A nanobody against a bacterial DUF2218 protein

The surface this nanobody covers is mostly helical, with loops and a little strand alongside. It belongs to a bacterial DUF2218 domain-containing protein, and it mixes histidines and charged side chains with phenylalanines, valines and prolines.

Here is the target: MTLLAAHARVATPTPERYVTRLCKHFAHKVEVERDEGHGRIAFPFGTCTLDAEPDTLVMRVEGDDAEAVSRLEDVVTRHLHGFVPAGESLAVTWTAA

And here is the starting nanobody: QVQLVESGGGLVQAGGSLRLSCAASGSDIDIDDAGWYRQAPGKQRELVAAIYGGGRTDYADSVKGRFTLSRDNAKNTVYLQMNSLKPEDTAVYYCNVFDYLEYWGQGTQVTVSS

Structure prediction before any mutation:
């Protein structure tokens, strides 16, 4: 069966910080694999991969159906938002893959 | 199983105060990410206040300076102190605890009369 996927490219001067913060947040809750500038978070309803590129955080999600992908997008976006300093925002736009 | 029990709603005069409580119980629940939403009749549910595991707090512009979100991790309880209440604050207030799993309370009515 084919998994559904989406990705977002988030402009930020600190993409590595967000990979680290998101991975550490989930590491005691779900299975997390982390390497330099890369993370993979295995949620019960799908997976999220995070890659730090120059001035860009790349987030990818994969799930079994549209509802799972929507949940992944929401979870990852909300938690990213929670690590952004007060008074700042990051633009997140998800694109189906 | 996670249960969210809301309390503290009711009828209050404009200018008054209410304190909403949302107690989380059940399995091992983490209230790192929690908040309050409200929905008035005929309107979409809107964020009132949220606190995130990363430390960020957000408030709707309409409640800034009047409402204060807090939590007591020892009691697994989230509070919303609502001061200087206005008729426009009339709504059903829903507690929300969110992480990768999301939970909602049943809602508590807040009615502000002039």
């Amino acid at each position: 069966m084919t998994l559904l996927a989406a990705h977002a490219r988030v402009a930020t001067p600190t993409p590595e910080r967000y990979v680290t913060r998101l991975c550490k947040h989930f590491a005691h809750k779900v299975e997390v694999e982390r390497d330099e500038g890369h993370g993979r978070i295995a949620f019960p309803f799908g997976t999220c991969t995070l890659d730090a590129e120059p001035d860009t955080l790349v987030m990818r999600v994969e799930g079994d159906d549209a509802e799972a992908v929507s949940r992944l997008e929401d979870v990852v976006t909300r938690h990213l938002h929670g690590f952004v300093p007060a008074g700042e925002s990051l633009a997140v736009t998800w694109t189906a893959a | 199983q996670v249960q969210l029990v809301e309390s503290g709603g009711g009828l209050v005069q404009a200018g008054g105060s209410l304190r909403l409580s949302c107690a989380a119980s059940g399995s091992d629940i983490d209230i790192d990410d929690a908040g309050w939403y409200r929905q008035a009749p005929g309107k979409q549910r809107e964020l009132v206040a949220a606190i995130y595991g990363g430390g960020r707090t957000d408030y709707a512009d309409s409640v800034k300076g009047r409402f204060t979100l807090s939590r007591d991790n020892a009691k697994n309880t989230v509070y919303l102190q609502m001061n200087s209440l206005k008729p426009e604050d009339t709504a059903v207030y829903y507690c929300n605890v969110f992480d990768y799993l999301e939970y909602w309370g049943q809602g508590t009515q807040v009615t502000v009369s002039s």

Numbering runs sequentially along each chain, without an antibody scheme. Every structure here is a computer model, and every outcome is predicted from those models rather than measured.

At the start, the nanobody's first binding loop, CDR1, meets target Lys29 and His79. CDR2 lies over target His81 and Gly82, while CDR3 reaches target Arg78 and a nonpolar patch around Phe43, Pro44 and Phe45. All mutations are in the nanobody, and each variant is built on and compared with the best design so far, the baseline.

We begin in CDR1 with aspartate 33 to tyrosine, which scores about level with the baseline. A hydrogen bond to target His79 gives way to packing against His25 and His79. CDR3 gains contacts, but nanobody Arg56 loses its hydrogen bond to target His81, so the changes may cancel. Aspartate stays.

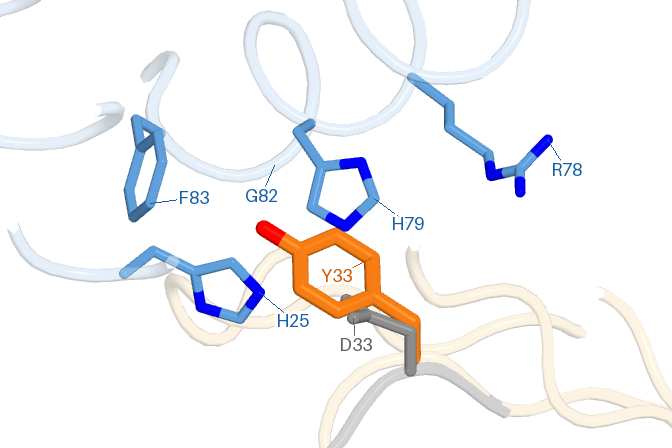
Aspartate 33 to tyrosine near target His25 and His79, with the old side chain gray, the new one orange and target residues blue. In every panel, a dashed line is a polar contact in that particular model; the description keeps to bonds found in a majority of the models.

In CDR2, arginine 56 to leucine gives a poorer predicted binder. Arginine rests against target His81 and Gly82 and hydrogen-bonds to His81 and the backbone of Val84 and Glu88. The variant cannot be placed reliably, but leucine's side chain could make none of those bonds, which may explain the drop.

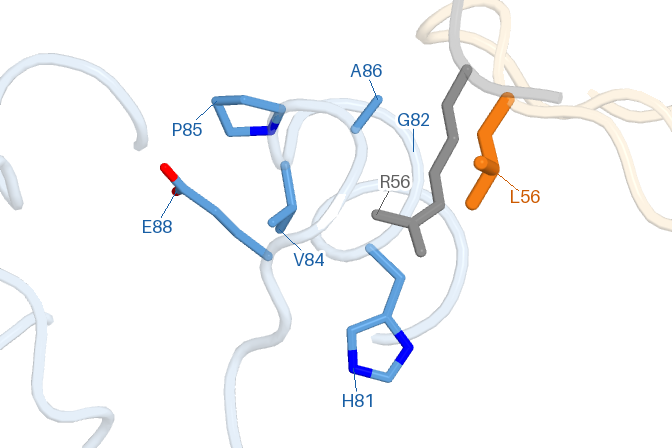
Arginine 56 to leucine, with target His81, Gly82, Val84 and Glu88.

Tyrosine 52 to threonine, in the same loop, scores below the baseline. The ring lies against target His81 and Gly82. Threonine is probably too short to cover them, though its position is uncertain.

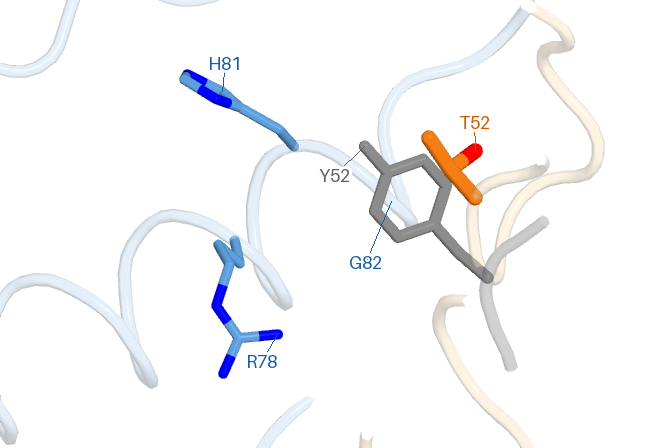
Tyrosine 52 to threonine, beside target Arg78, His81 and Gly82.

Moving to CDR3, phenylalanine 98 to serine makes a poorer predicted binder. Phenylalanine leans on target Arg78, and small, polar serine presumably gives up that packing. There is no dependable model of the variant to check.

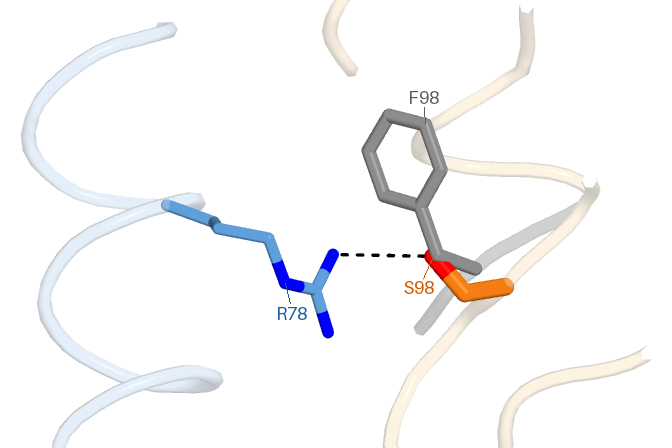
Phenylalanine 98 to serine, with target Arg78.

Back in CDR2, aspartate 58 to threonine scores below the baseline. Aspartate touches target His81 and hydrogen-bonds to it. The new arrangement is unresolved, but a hydroxyl may partner that histidine less well than a carboxylate does.

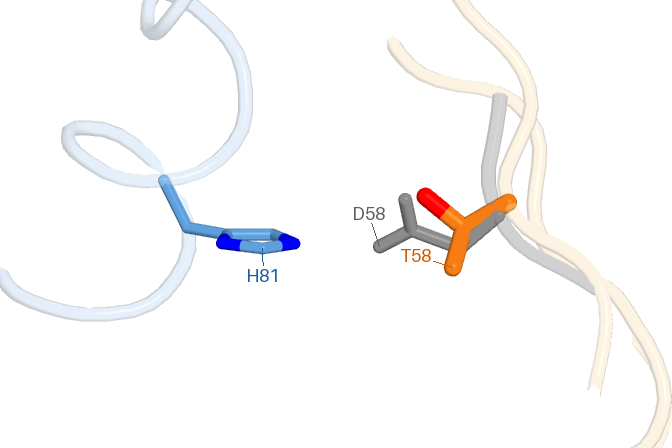
Aspartate 58 to threonine near target His81, with the variant laid onto the earlier design's pose.

The next variant pairs glycine 54 to tyrosine in CDR2 with tyrosine 100 to phenylalanine in CDR3, and it is a poorer predicted binder. Glycine only grazes target Arg21, Gly82 and Phe83, while the original tyrosine sits on target Val30, Phe43, Pro44 and Phe45. With two mutations and no trustworthy structure, we cannot separate the added bulk from the missing hydroxyl.

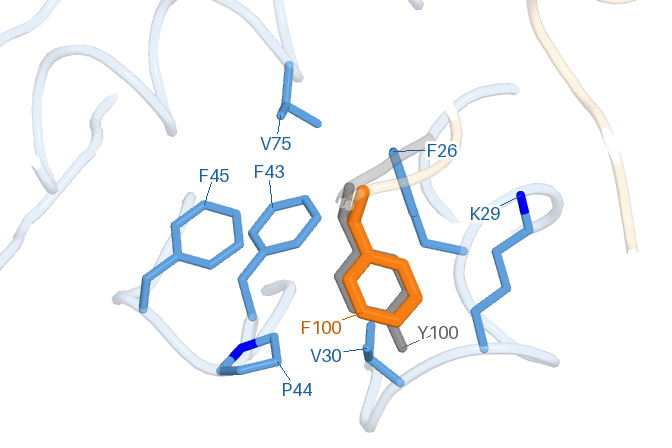
Tyrosine 100 to phenylalanine, with target Val30, Phe43, Pro44 and Phe45.

Aspartate 33 to isoleucine scores above the baseline. The hydrogen bond to target His79 is replaced by packing on Arg78 and His79. Nanobody Asp32 gains a hydrogen bond to target His25, and nanobody Phe98 reaches target Asp74 and Val75, although nanobody Asp99 loses contacts, including its salt bridge to target Lys29. Even arginine and histidine offer surfaces to pack against, and a branched hydrocarbon seems to fit these well. Ile33 is carried forward.

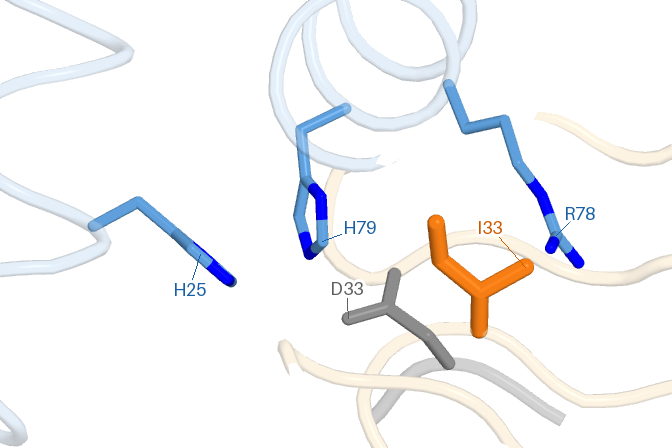
Aspartate 33 to isoleucine, near target His25, Arg78 and His79.

Together, tyrosine 52 to serine and arginine 56 to glutamate give a far poorer predicted binder. Both original side chains cover target His81 and Gly82, and the arginine now bonds to the backbone of Val84, Pro85 and Glu88. No clear pose emerges, but losing a ring and a hydrogen-bond donor plausibly undermines CDR2's hold.

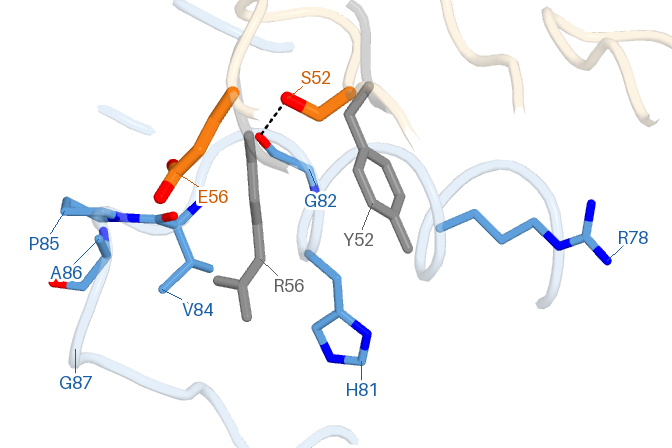
Tyrosine 52 to serine and arginine 56 to glutamate, with target His81, Gly82, Val84 and Pro85.

Isoleucine 33 to tyrosine, combined with aspartate 99 to glutamine in CDR3, scores far below the baseline. Isoleucine packs against target Arg78 and His79, whereas the aspartate now only brushes the target. That casts suspicion on position 33, but the variant's placement is unreliable and either mutation could contribute.

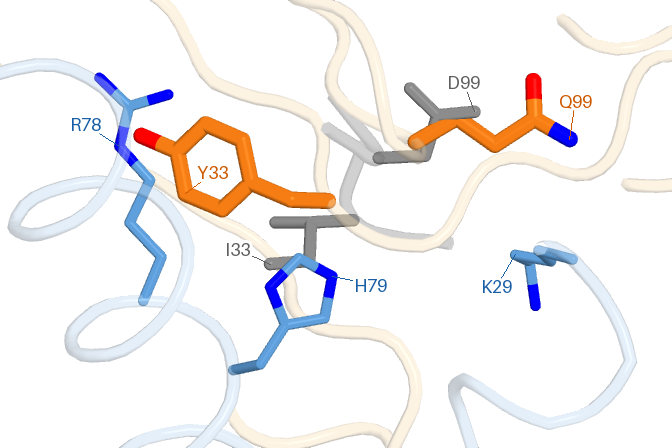
Isoleucine 33 to tyrosine and aspartate 99 to glutamine, with target Lys29, Arg78 and His79.

Within CDR3, phenylalanine 98 to leucine and leucine 101 to tyrosine make a better predicted binder. Leu98 keeps the packing on target Val75, Arg78 and His79, giving up Asp74. Position 101, previously without a steady contact, now lays a ring against target Pro44 and Phe45, and CDR1 gains contacts too. Wider coverage of the nonpolar patch may help, but the credit belongs to the pair, and both join the baseline.

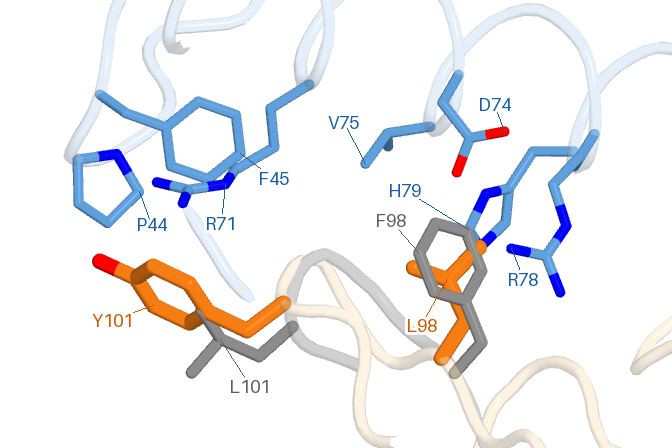
Phenylalanine 98 to leucine and leucine 101 to tyrosine, with target Pro44, Phe45, Val75, Arg78 and His79.

At the base of CDR3, asparagine 96 to lysine scores far below the baseline. Asparagine hydrogen-bonds to target Arg78. Charged lysine cannot accept that bond and may repel the arginine, an inference made without a reliable structure.

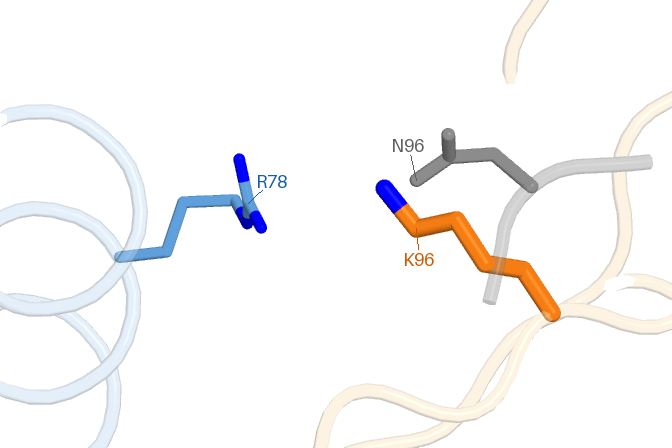
Asparagine 96 to lysine, beside target Arg78.

Aspartate 30 to glutamine, in CDR1, leaves predicted binding about unchanged. A salt bridge and a backbone hydrogen bond to target Lys29 dwindle to a glancing touch. The contacts do not explain why this costs so little, though nanobody Asp32 also pairs with that lysine. The baseline keeps Asp30.

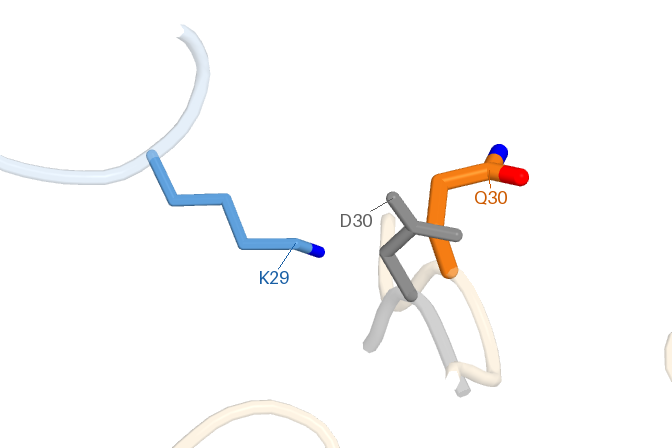
Aspartate 30 to glutamine, beside target Lys29.

With tyrosine 101 to serine, we get a far poorer predicted binder. Serine finds a hydrogen bond to target Arg71, but the packing on Pro44 and Phe45 disappears, as do hydrogen bonds from nanobody Asp30 and Arg56. The ring appears to be worth much more than the new polar contact.

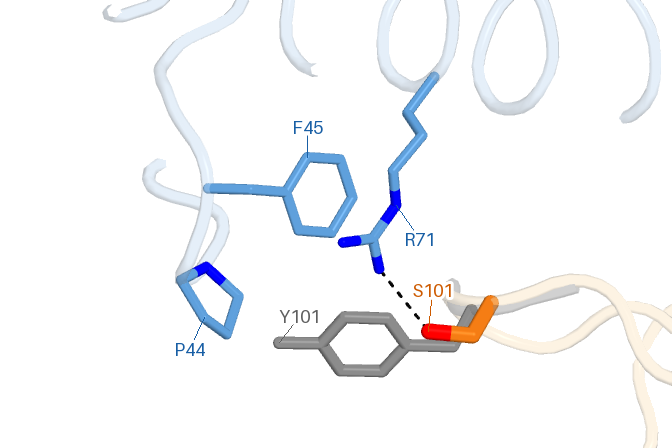
Tyrosine 101 to serine, with target Pro44, Phe45 and Arg71.

Leucine 98 to glycine scores below the baseline. Where leucine covers target Val75, Arg78 and His79, glycine makes no lasting contact, and nanobody Asn96 loses its bond to target Arg78. As with serine earlier, the likely problem is too little nonpolar bulk.

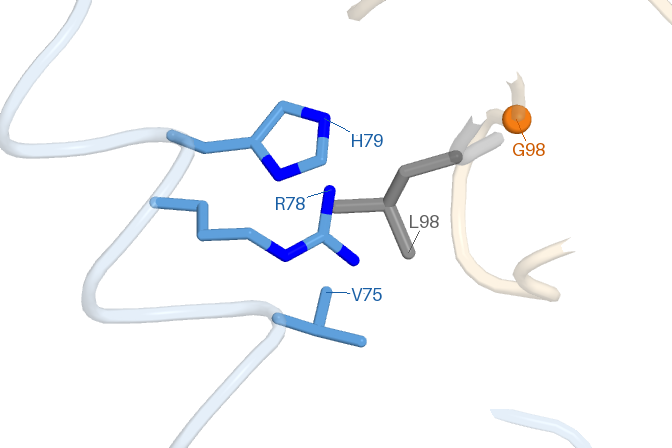
Leucine 98 to glycine, with target Val75, Arg78 and His79.

Aspartate 58 to glutamine plus asparagine 96 to tyrosine yields a far poorer predicted binder. The original residues hydrogen-bond to target His81 and Arg78, respectively. Longer side chains may spoil that geometry, but the pose is uncertain and we cannot divide the blame.

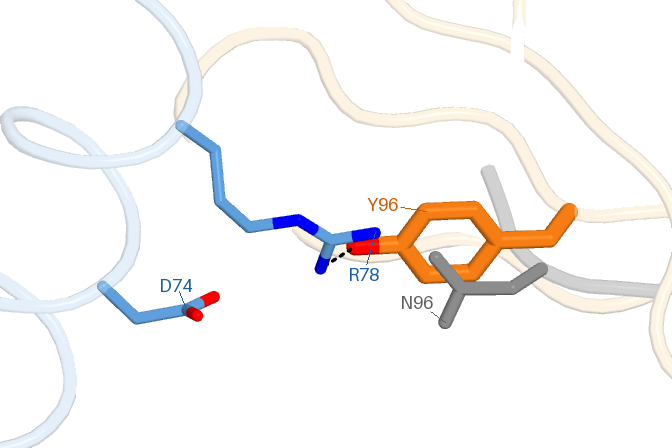
Asparagine 96 to tyrosine, near target Asp74 and Arg78.

Isoleucine 33 to histidine scores far below the baseline. Histidine still touches target Arg78 but loses His79, and nanobody Asp32 loses its bonds to target His25 and Lys29. Since tyrosine brings no gain here either, a compact aliphatic shape seems to suit this spot better than a ring.

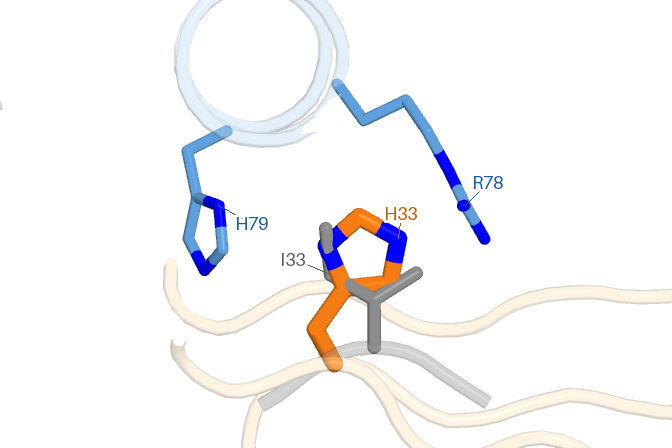
Isoleucine 33 to histidine, with target Arg78 and His79.

Changing tyrosine 100 to leucine produces a better predicted binder. Leucine keeps target Lys29, Phe43 and Pro44, lets go of Val30 and Phe45, and reaches Phe26. Its branched shape may settle into this largely nonpolar patch more snugly than a flat ring. Leu100 enters the baseline.

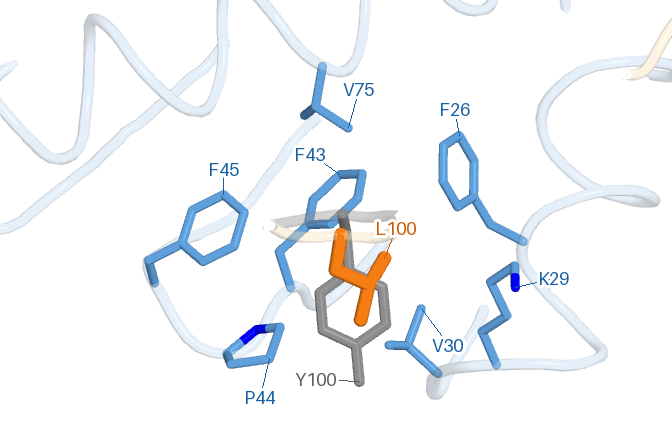
Tyrosine 100 to leucine, among target Phe26, Lys29, Val30, Phe43, Pro44 and Phe45.

In CDR2, glycine 53 to proline scores above the baseline. Glycine has no consistent contact, whereas proline rests against target His25, and nanobody Leu100 picks up target Phe45. Proline may also stiffen the loop in a useful shape. This mutation is kept.

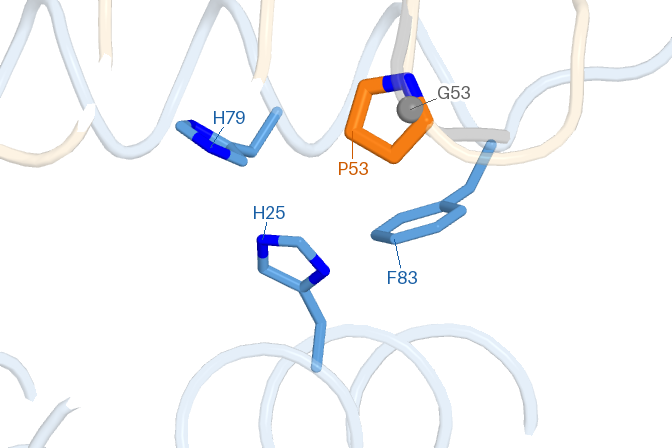
Glycine 53 to proline, near target His25, His79 and Phe83.

That variant is the best overall, a far better predicted binder than the start, with a confidently modelled interface. It differs from the starting nanobody by Ile33, Pro53, Leu98, Leu100 and Tyr101.

Here is its sequence: QVQLVESGGGLVQAGGSLRLSCAASGSDIDIDIAGWYRQAPGKQRELVAAIYPGGRTDYADSVKGRFTLSRDNAKNTVYLQMNSLKPEDTAVYYCNVLDLYEYWGQGTQVTVSS

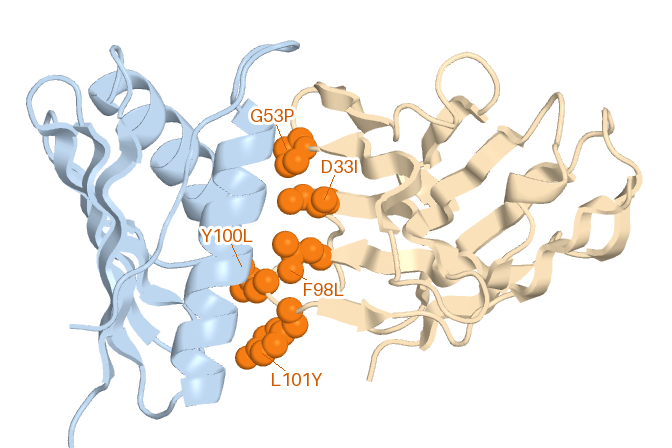
The whole final complex, with the target pale blue, the nanobody pale orange and side chains that differ from the start as orange spheres.

So what does this target want? The predictions favor well-fitted nonpolar side chains on its helices: isoleucine at nanobody position 33 against target Arg78 and His79, a substantial residue such as leucine at 98 beside target Val75, and proline at 53 against target His25. On the nonpolar patch, they favor leucine at 100, reaching target Phe26 and Phe43, and tyrosine at 101, which ends up against target Phe45 and Arg71.

They also favor keeping nanobody Tyr52 over target His81 and Gly82, along with specific polar partners: nanobody Arg56 for target His81 and the following loop's backbone, Asp58 for target His81, and Asn96 for target Arg78. The salt bridge from nanobody Asp30 looks dispensable. What they argue against is a small side chain at 52, 98 or 101, a ring in place of isoleucine at 33, the loss of hydrogen-bond donors at 56, and a positive charge at 96, next to the target's arginine.